The target is a GRAM domain-containing protein from Gammaproteobacteria.

Target sequence: MESQTIKSTVAAVQNGVARADGKLSLTVSDLSFVPYNTQLGLGPYSIPRGEITKVEKCLGKGGGIMPVTRDALRITLDGGKQFEFILANPEDWLALLTA

Starting antibody Fv, numbered sequentially along each chain: VH: QVQLVQSGAEVKKPGSSVKVSCKASGGSIYRSAVSWVRQAPGQGLEWMGWILLLAGFPNYAQKFQGRVIITADESSNTAYMELNSLKSEDTAVYYCAKRRDFDKDEVTIGDTGENIIWGQGTMVTVSS VL: DIVLTQTPLSLPVSLGDQASISCRSSQSIDPTKGRRWLHWYLQKPGQSPKLLIYKVSDRASGVPDRFSGSGSGTDFTLKISRVEAEDLGVYFCSQRSNMASWTFGAGTKLELK

Predicted complex (target, then binder):
Amino acid sequence: MESQTIKSTVAAVQNGVARADGKLSLTVSDLSFVPYNTQLGLGPYSIPRGEITKVEKCLGKGGGIMPVTRDALRITLDGGKQFEFILANPEDWLALLTA
Amino acid sequence: QVQLVQSGAEVKKPGSSVKVSCKASGGSIYRSAVSWVRQAPGQGLEWMGWILLLAGFPNYAQKFQGRVIITADESSNTAYMELNSLKSEDTAVYYCAKRRDFDKDEVTIGDTGENIIWGQGTMVTVSS
Amino acid sequence: DIVLTQTPLSLPVSLGDQASISCRSSQSIDPTKGRRWLHWYLQKPGQSPKLLIYKVSDRASGVPDRFSGSGSGTDFTLKISRVEAEDLGVYFCSQRSNMASWTFGAGTKLELK
């Protein structure tokens, strides 16, 4: 099928003080995030890869304000909407998303 | 500085195959796509496909699907392009090209043309 | 698939002339959709292509300001304000759509009259 998974990882999406753990998955066409706990109000998200305009390393935050890790990425879409994901091996994911 | 060094020129008969190598130095092929582009004498550039080892699969141009095999070996930092069932119209200079590794924190997507490094080219002549 | 059509295919000039090269795409190249940018390359005889202009109008490192790019949608133009001998060669427009393809125009040969 055309939605074959290239790579997936355990990740957390962060938005201000809100944070949800889940699974981030990449196909040839989409970057998808599925939260483990659907009642947190973060996700699921389906991000068409063609709409991504920038990927950059960012800080993962405890409580939304205190940096606790450098293993995070910010993904910017057409029109300026952003998603931030805390994940292992951010350099690999930067390379996958910008290839 | 990243450099791409390709294998030497080859003369091939119709129906045979060719495998061109592209060794990278000063940068890794694991996280950067390596593309193959050819140019027949007096003609334009024609993209053949690419491989990103991190992603685990190559992607081929429709014209070459079924005839081209693009591979790479991380331990030797070398990419390969094999073209099968050669015809006289496959006579061309074959280039590998890759983007420089990101050593820092941010990439604007769609900017793939800015940081491309090209190999020196490999002439493949197909004649009977 | 996007097709890039360059005109002219051959452009004879004298040194010091202004030169203009057109690239027309079969579909709109819309940077707001990400990954869709038009670039220009120069290939001198016996050399591999070298990036000249990226993202329609940005000069690559070391490219003189006599080179300029413009355009949007389906119509793009490369201009050289004063042609020098080092500018001779073949100019290609190029675009990359998603991770699946890399497209080139057929080229415009800039050559002396």

None of these binders has been made or tested, so every structure and binding effect here is a prediction.

## Trial 1: Both chains

The model suggests that VH F102I, with VL T32S, N98V and W102Q, leaves affinity higher than before. In CDR-H3, F102 only grazes target T98, whereas I102 settles against L94 and A95, a hydrophobic helix surface that suits an aliphatic side chain. VL S32 and V98 make glancing contacts, and position 102 of VL stays off the target.

The unchanged VL R35 also escapes the nearby positive charge of target R49, gaining a salt bridge to D78 and a hydrogen bond to the G50 backbone. No single substitution can take the credit, and all four go into the current lead.

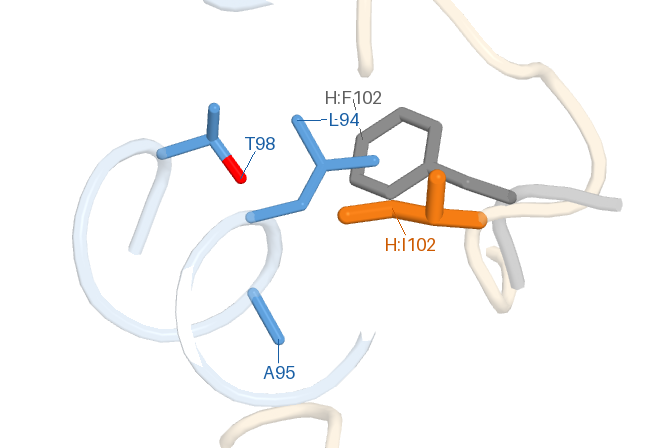
VH F102I beside target L94, A95 and T98, with the old side chain gray, the new one orange and the target blue. These views use one predicted model apiece and draw its polar contacts as dashes; the text counts only contacts that most of the models share.

## Trial 2: CDR-H1

VH S28T is expected to leave the binder holding the target about as tightly. Neither serine nor threonine makes steady contact, so the extra methyl has little to offer. VH F57 loses a contact with target Q4 at no apparent cost. The current lead keeps S28.

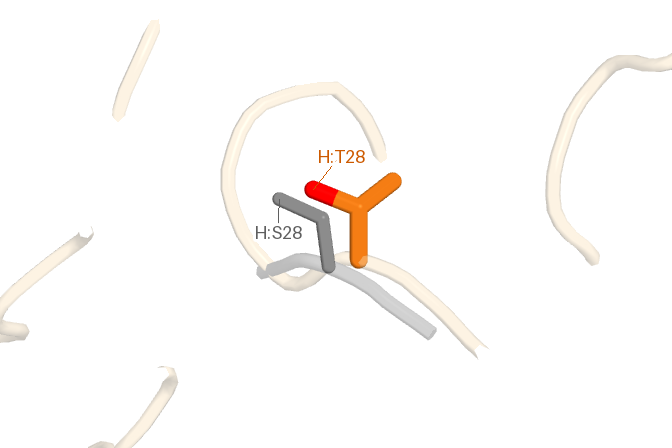
VH S28T, with no target residue close enough to draw.

## Trial 3: CDR-H1 and CDR-H3

For VH I29L with VH T108W, the prediction is an improvement over the current lead. Position 29 stays clear of the target either way. T108 only brushes target T53 and K54, while tryptophan lies against both. A broad ring can cover the hydrocarbon part of a lysine, making W108 the likelier contributor, though it is not tried alone. Both are carried forward.

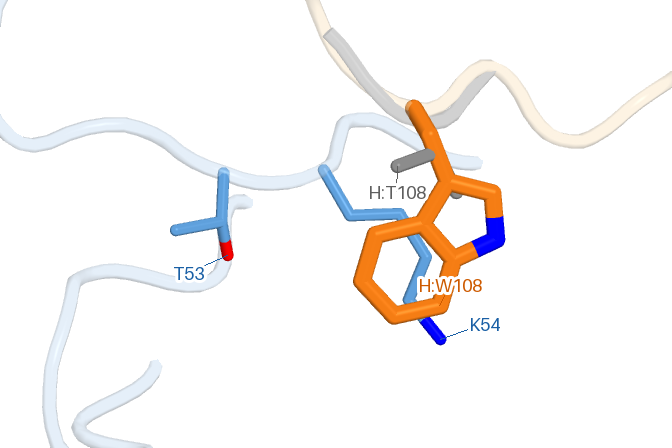
VH T108W beside target T53 and K54.

## Trial 4: CDR-H3

Judged against the current lead, the VH T112Y variant's predicted hold is firmer. Neither residue steadily touches the target, and VL M99 loses its contact with target R49, so the contacts don't explain the gain. Y112 joins the current lead.

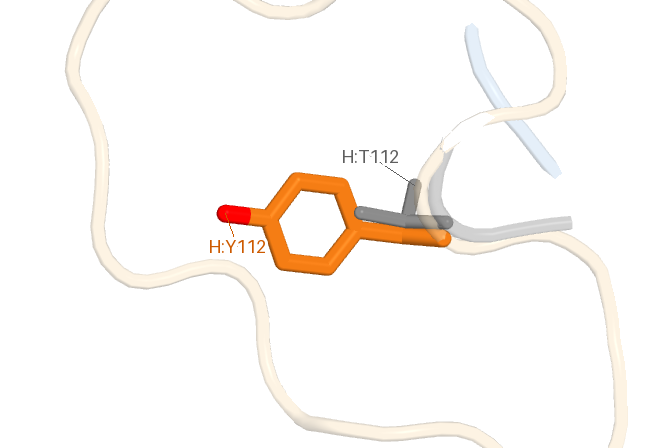
VH T112Y, with no target residue close enough to draw.

## Trial 5: CDR-L1

The VL R35K variant is predicted to bind about equally well. Arginine rests on target G50, hydrogen bonds to the G50 and I52 backbones and forms a salt bridge with D78. Lysine keeps all but the I52 bond and adds contact with T53. Either long, positive side chain seems to serve, and R35 stays.

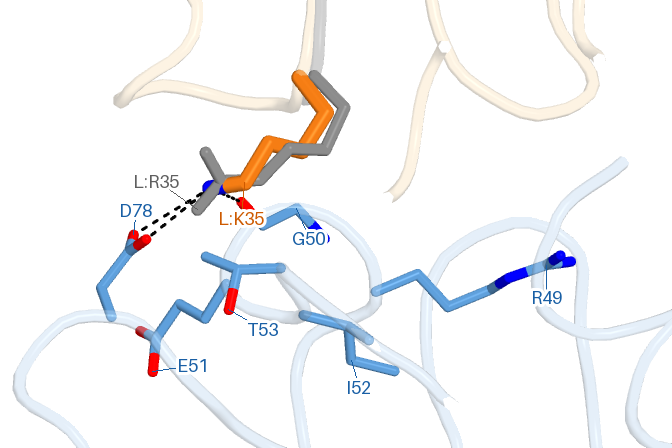
VL R35K among target R49 to T53 and D78.

## Trial 6: Two glutamates

The thing to know about VH W108E with VL M99E is that the pair is predicted to weaken the interaction. E108 still touches target K54, but forms no salt bridge and gives up T53. E99 sits against target V28 as methionine does, placing a charge beside a hydrophobic side chain. Either could be costly, and neither is kept.

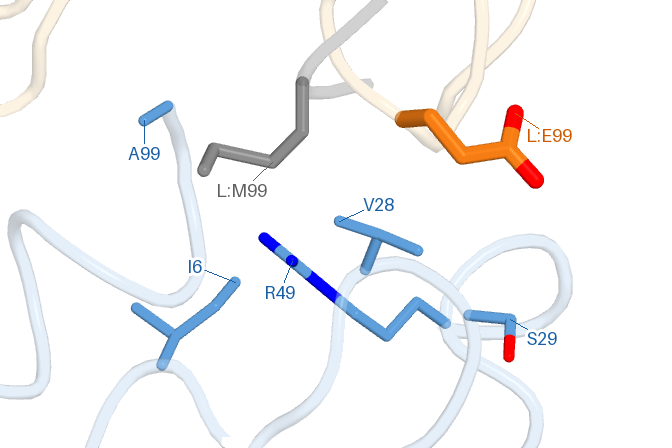
VL M99E near target I6, V28, S29, R49 and A99.

## Trial 7: Four CDR positions

The model suggests that VH F57W, I102A and I109V, with VL R35Y, leave affinity far lower. VH W57 retains the contact with target I6, and VH V109 retains isoleucine's contacts with I52, T53 and T98. The visible losses lie mainly with the other two: VH A102 is too short to fill the space against L94 and A95, and VL Y35 loses all of arginine's contacts. The set is dropped.

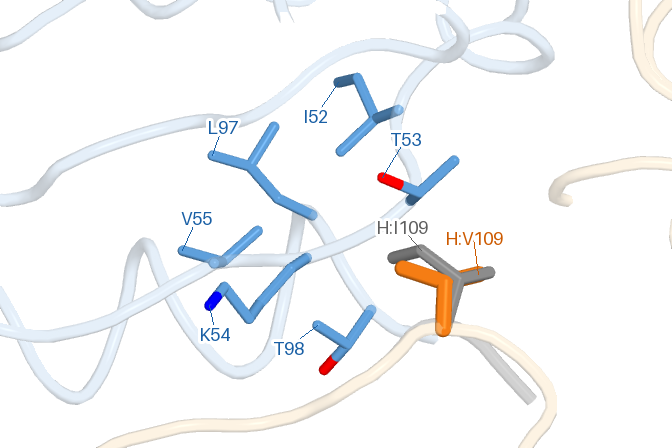
VH I109V among target I52 to V55, L97 and T98.

## Trial 8: CDR-H3 and CDR-L3

As modelled, VH R99I with VL R96K leaves the binder gripping much less tightly. Both arginines only skim target A99; lysine still does, while isoleucine loses touch. However, VH I102 also comes away from target L94 and A95, so one or both arginines may help position the loops. Both stay.

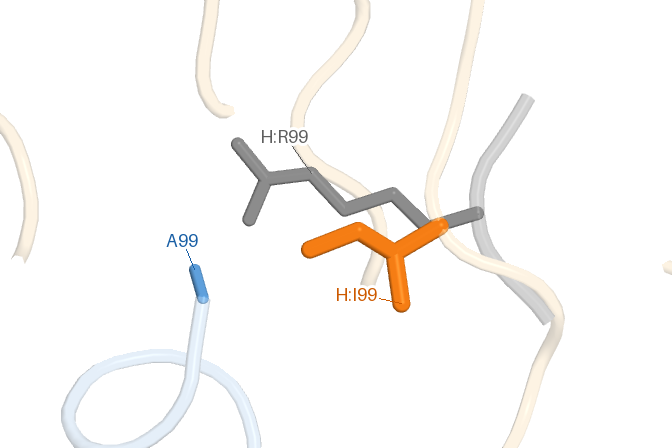
VH R99I near target A99.

## Trial 9: Three CDRs

For VH Y30W, R31F and I102T with VL V98I, the forecast is a steep decline from the current lead. VH W30 gains a hydrogen bond to target D92, and VL I98 leans on R49. But VH F31, though it lies along E91, D92 and A95, cannot replace arginine's salt bridge to D92, and the smaller, polar VH T102 leaves the helix altogether. Those losses plausibly outweigh the gains, and nothing is kept.

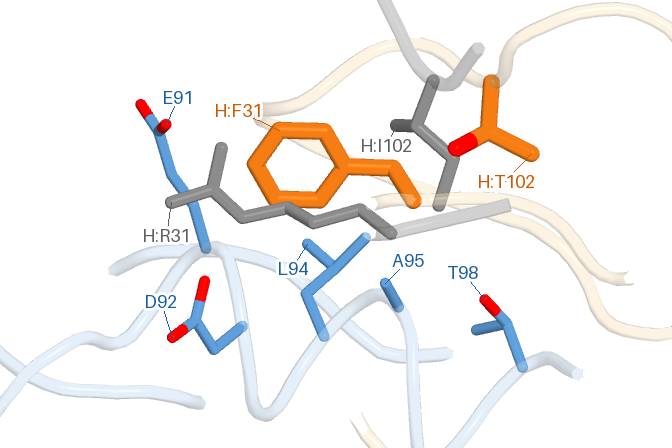
VH R31F and I102T near target E91, D92, L94, A95 and T98.

## Trial 10: A charge reversal

Against the current lead, the VH E106K variant's modelled hold is looser. This CDR-H3 residue touches both K54 and E56 on a target strand, so either charge has a like-charged neighbor. Glutamate forms a salt bridge with K54, whereas lysine sits close to K54 and forms none with E56. That lost pairing likely explains the decline, and E106 stays.

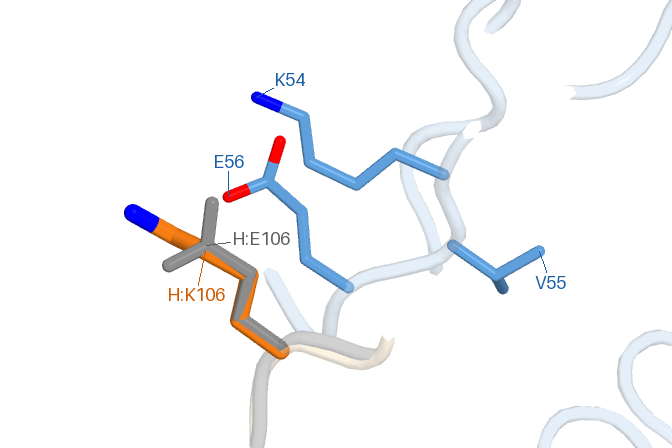
VH E106K beside target K54, V55 and E56.

## Trial 11: CDR-H1 and CDR-L1

The variant with VH Y30M and VL R35H is predicted to bind worse. Methionine loses only a faint contact with target D92. Histidine, shorter than arginine and mostly neutral, keeps the hydrogen bond to the target's I52 backbone but loses G50 and the D78 salt bridge, which makes it the stronger suspect. Neither is retained.

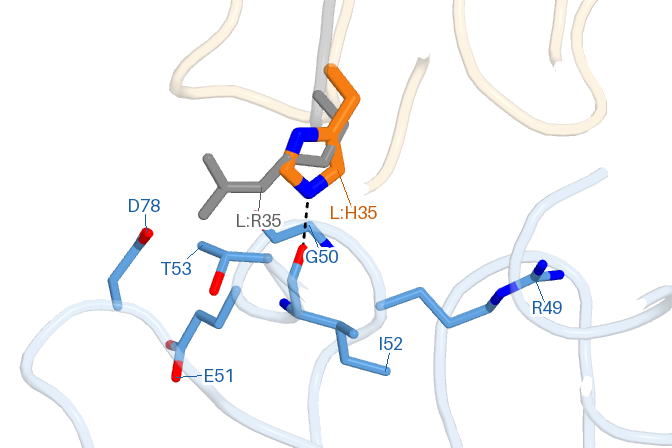
VL R35H among target R49 to T53 and D78.

## Trial 12: CDR-H3 and CDR-L1

VH I109G with VL G34Y is predicted to weaken the interaction sharply. I109 nestles among target I52, T53 and T98 and pairs backbone to backbone with T53. Glycine, flexible and without a side chain, keeps none of this. The loop seems to loosen further along too, as VH V107 leaves target L94 and VH D105 loses its salt bridge to K57. VL Y34 loses glycine's light touch on target G50. Both are discarded.

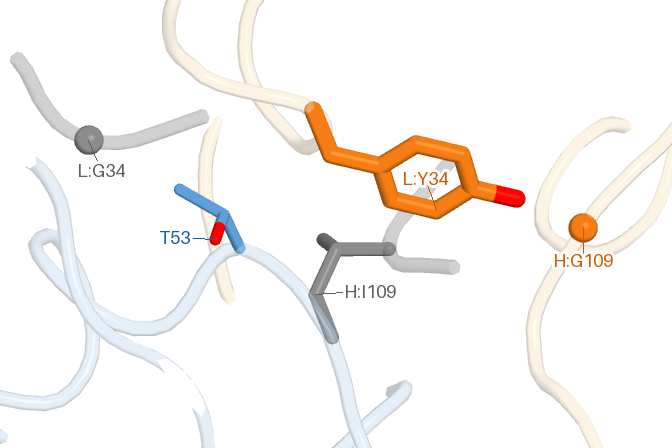
VH I109G and VL G34Y with target T53, the old binder laid onto the new pose.

## Trial 13: Four contact positions

The model puts affinity far lower with VH L54I, E106I and W108N plus VL M99E. VH I54, in CDR-H2, still contacts target D92 and L96 but lacks leucine's backbone hydrogen bond to K7. VH I106 cannot form the K54 salt bridge, VH N108 hardly reaches T53 and K54, and VL E99 leaves V28. VL R35 also loses its bridge to D78. The blame cannot be apportioned, and the current lead stands.

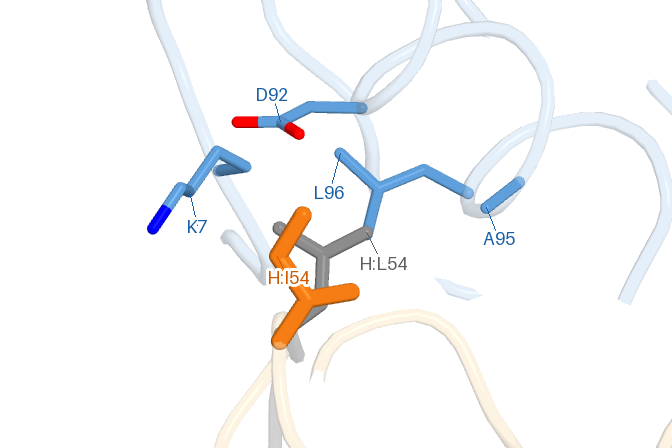
VH L54I near target K7, D92, A95 and L96.

## Trial 14: The first CDR of each chain

VH R31K with VL G34N is expected to leave binding about as tight. Lysine gives up contact with target E91 and A95 but preserves the D92 salt bridge, suggesting that charge matters most here. Asparagine grazes target G50 as glycine does. VH L54's bond to K7 disappears too, so that bond looks dispensable. The current lead is unchanged.

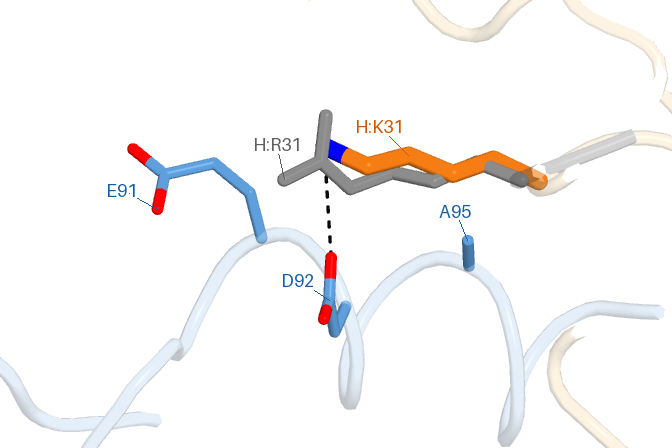
VH R31K beside target E91, D92 and A95.

## Trial 15: CDR-H2 and CDR-H3

For VH L54I with VH V107P, the computed result is a large decline. I54 behaves as before. V107 pairs with the backbone of target V55 and tucks against L94 and T98. Proline has no backbone NH to donate, and loses these contacts, touching K54 and E56 instead. VH D105 also loses its backbone bond to target K57, as if the loop were peeling off the strand. Neither substitution is kept.

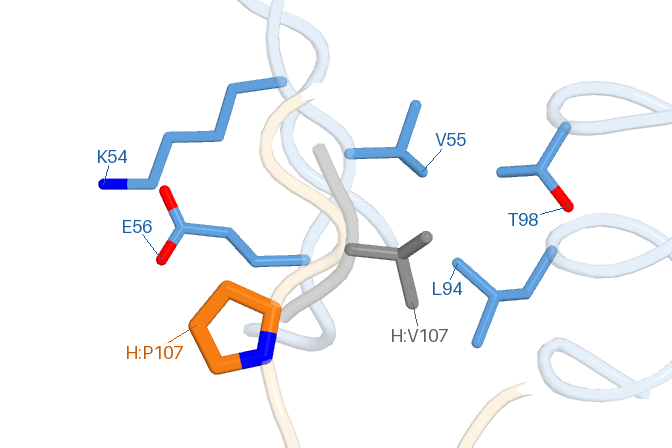
VH V107P near target K54, V55, E56, L94 and T98.

## Trial 16: Neighbors in CDR-L1

Compared with the current lead, VL G34Y with VL R35L gives a looser predicted hold. Y34 again makes no steady contact. Leucine still rests on target G50, but its hydrocarbon side chain offers neither hydrogen bonds nor a charge for D78. This fits the earlier signs that the site favors a cation, and the pair is dropped.

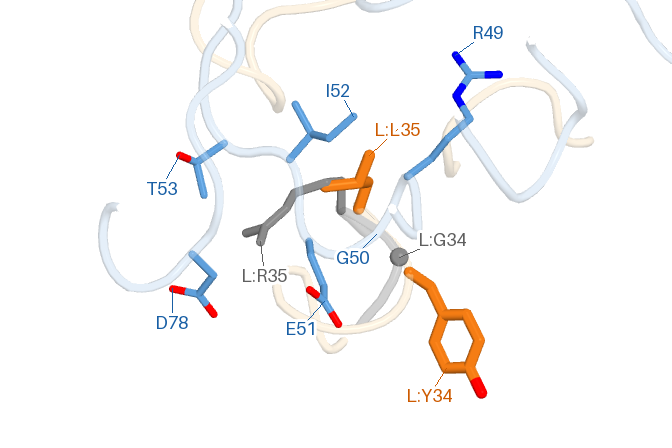
VL R35L and G34Y near target R49 to T53 and D78.

## Trial 17: CDR-H2 and CDR-L3

The variant with VH L54I and VL R96E is predicted to bind much worse. I54 again keeps target D92 and L96 without the K7 bond, and VL E96 loses a marginal contact with A99. Such small changes don't explain so large a drop. Every variant carrying VH L54I or replacing VL R96 fares badly, but neither change is ever made alone. Both are set aside.

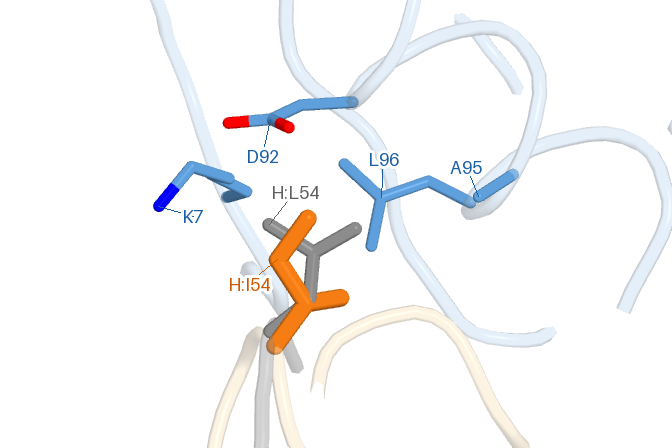
VH L54I near target K7, D92, A95 and L96.

## The final design

The best design is the one from trial 4, carrying VH I29L, F102I, T108W and T112Y with VL T32S, N98V and W102Q. It is predicted to bind far better than the start, with a confidently modelled interface.

Final sequence: VH: QVQLVQSGAEVKKPGSSVKVSCKASGGSLYRSAVSWVRQAPGQGLEWMGWILLLAGFPNYAQKFQGRVIITADESSNTAYMELNSLKSEDTAVYYCAKRRDIDKDEVWIGDYGENIIWGQGTMVTVSS VL: DIVLTQTPLSLPVSLGDQASISCRSSQSIDPSKGRRWLHWYLQKPGQSPKLLIYKVSDRASGVPDRFSGSGSGTDFTLKISRVEAEDLGVYFCSQRSVMASQTFGAGTKLELK

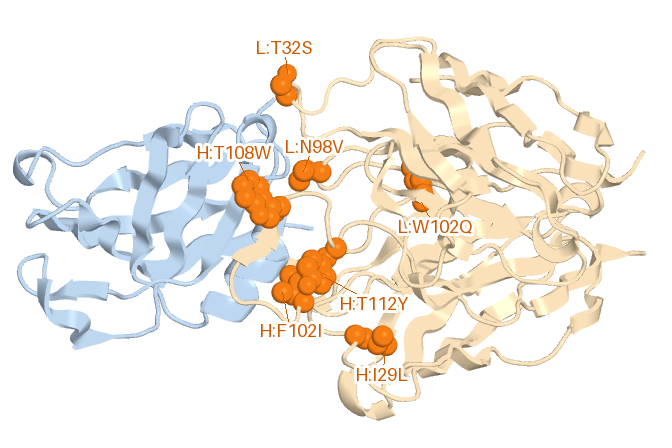
The final complex, with the target pale blue, the binder pale orange and side chains that differ from the start as orange spheres.

## What this target wants

The predictions favor a CDR-H3 running along the target's T53 to K57 strand, with backbone hydrogen bonds from VH D105, V107 and I109. Hydrophobic side chains at VH 102, 107 and 109 meet the helix bearing L94, A95 and T98, and a large aromatic at VH 108 covers T53 and K54. Nearby, VH L54 rests on target D92 and L96, VH F57 on I6, and VL M99 on V28.

They also favor matched charges: arginine or lysine at VH 31 for target D92 and at VL 35 for D78, with acids at VH 105 and 106 for K57 and K54. Tyrosine at VH 112 is favored despite making no steady contact.

The clearest thing to avoid is lysine at VH 106. On evidence from combined substitutions, the predictions also discourage proline or glycine in the strand-pairing stretch, small residues at VH 102 or 108, uncharged residues at VH 31 or VL 35, glutamate at VL 99, and replacing VH L54, VH R99 or VL R96.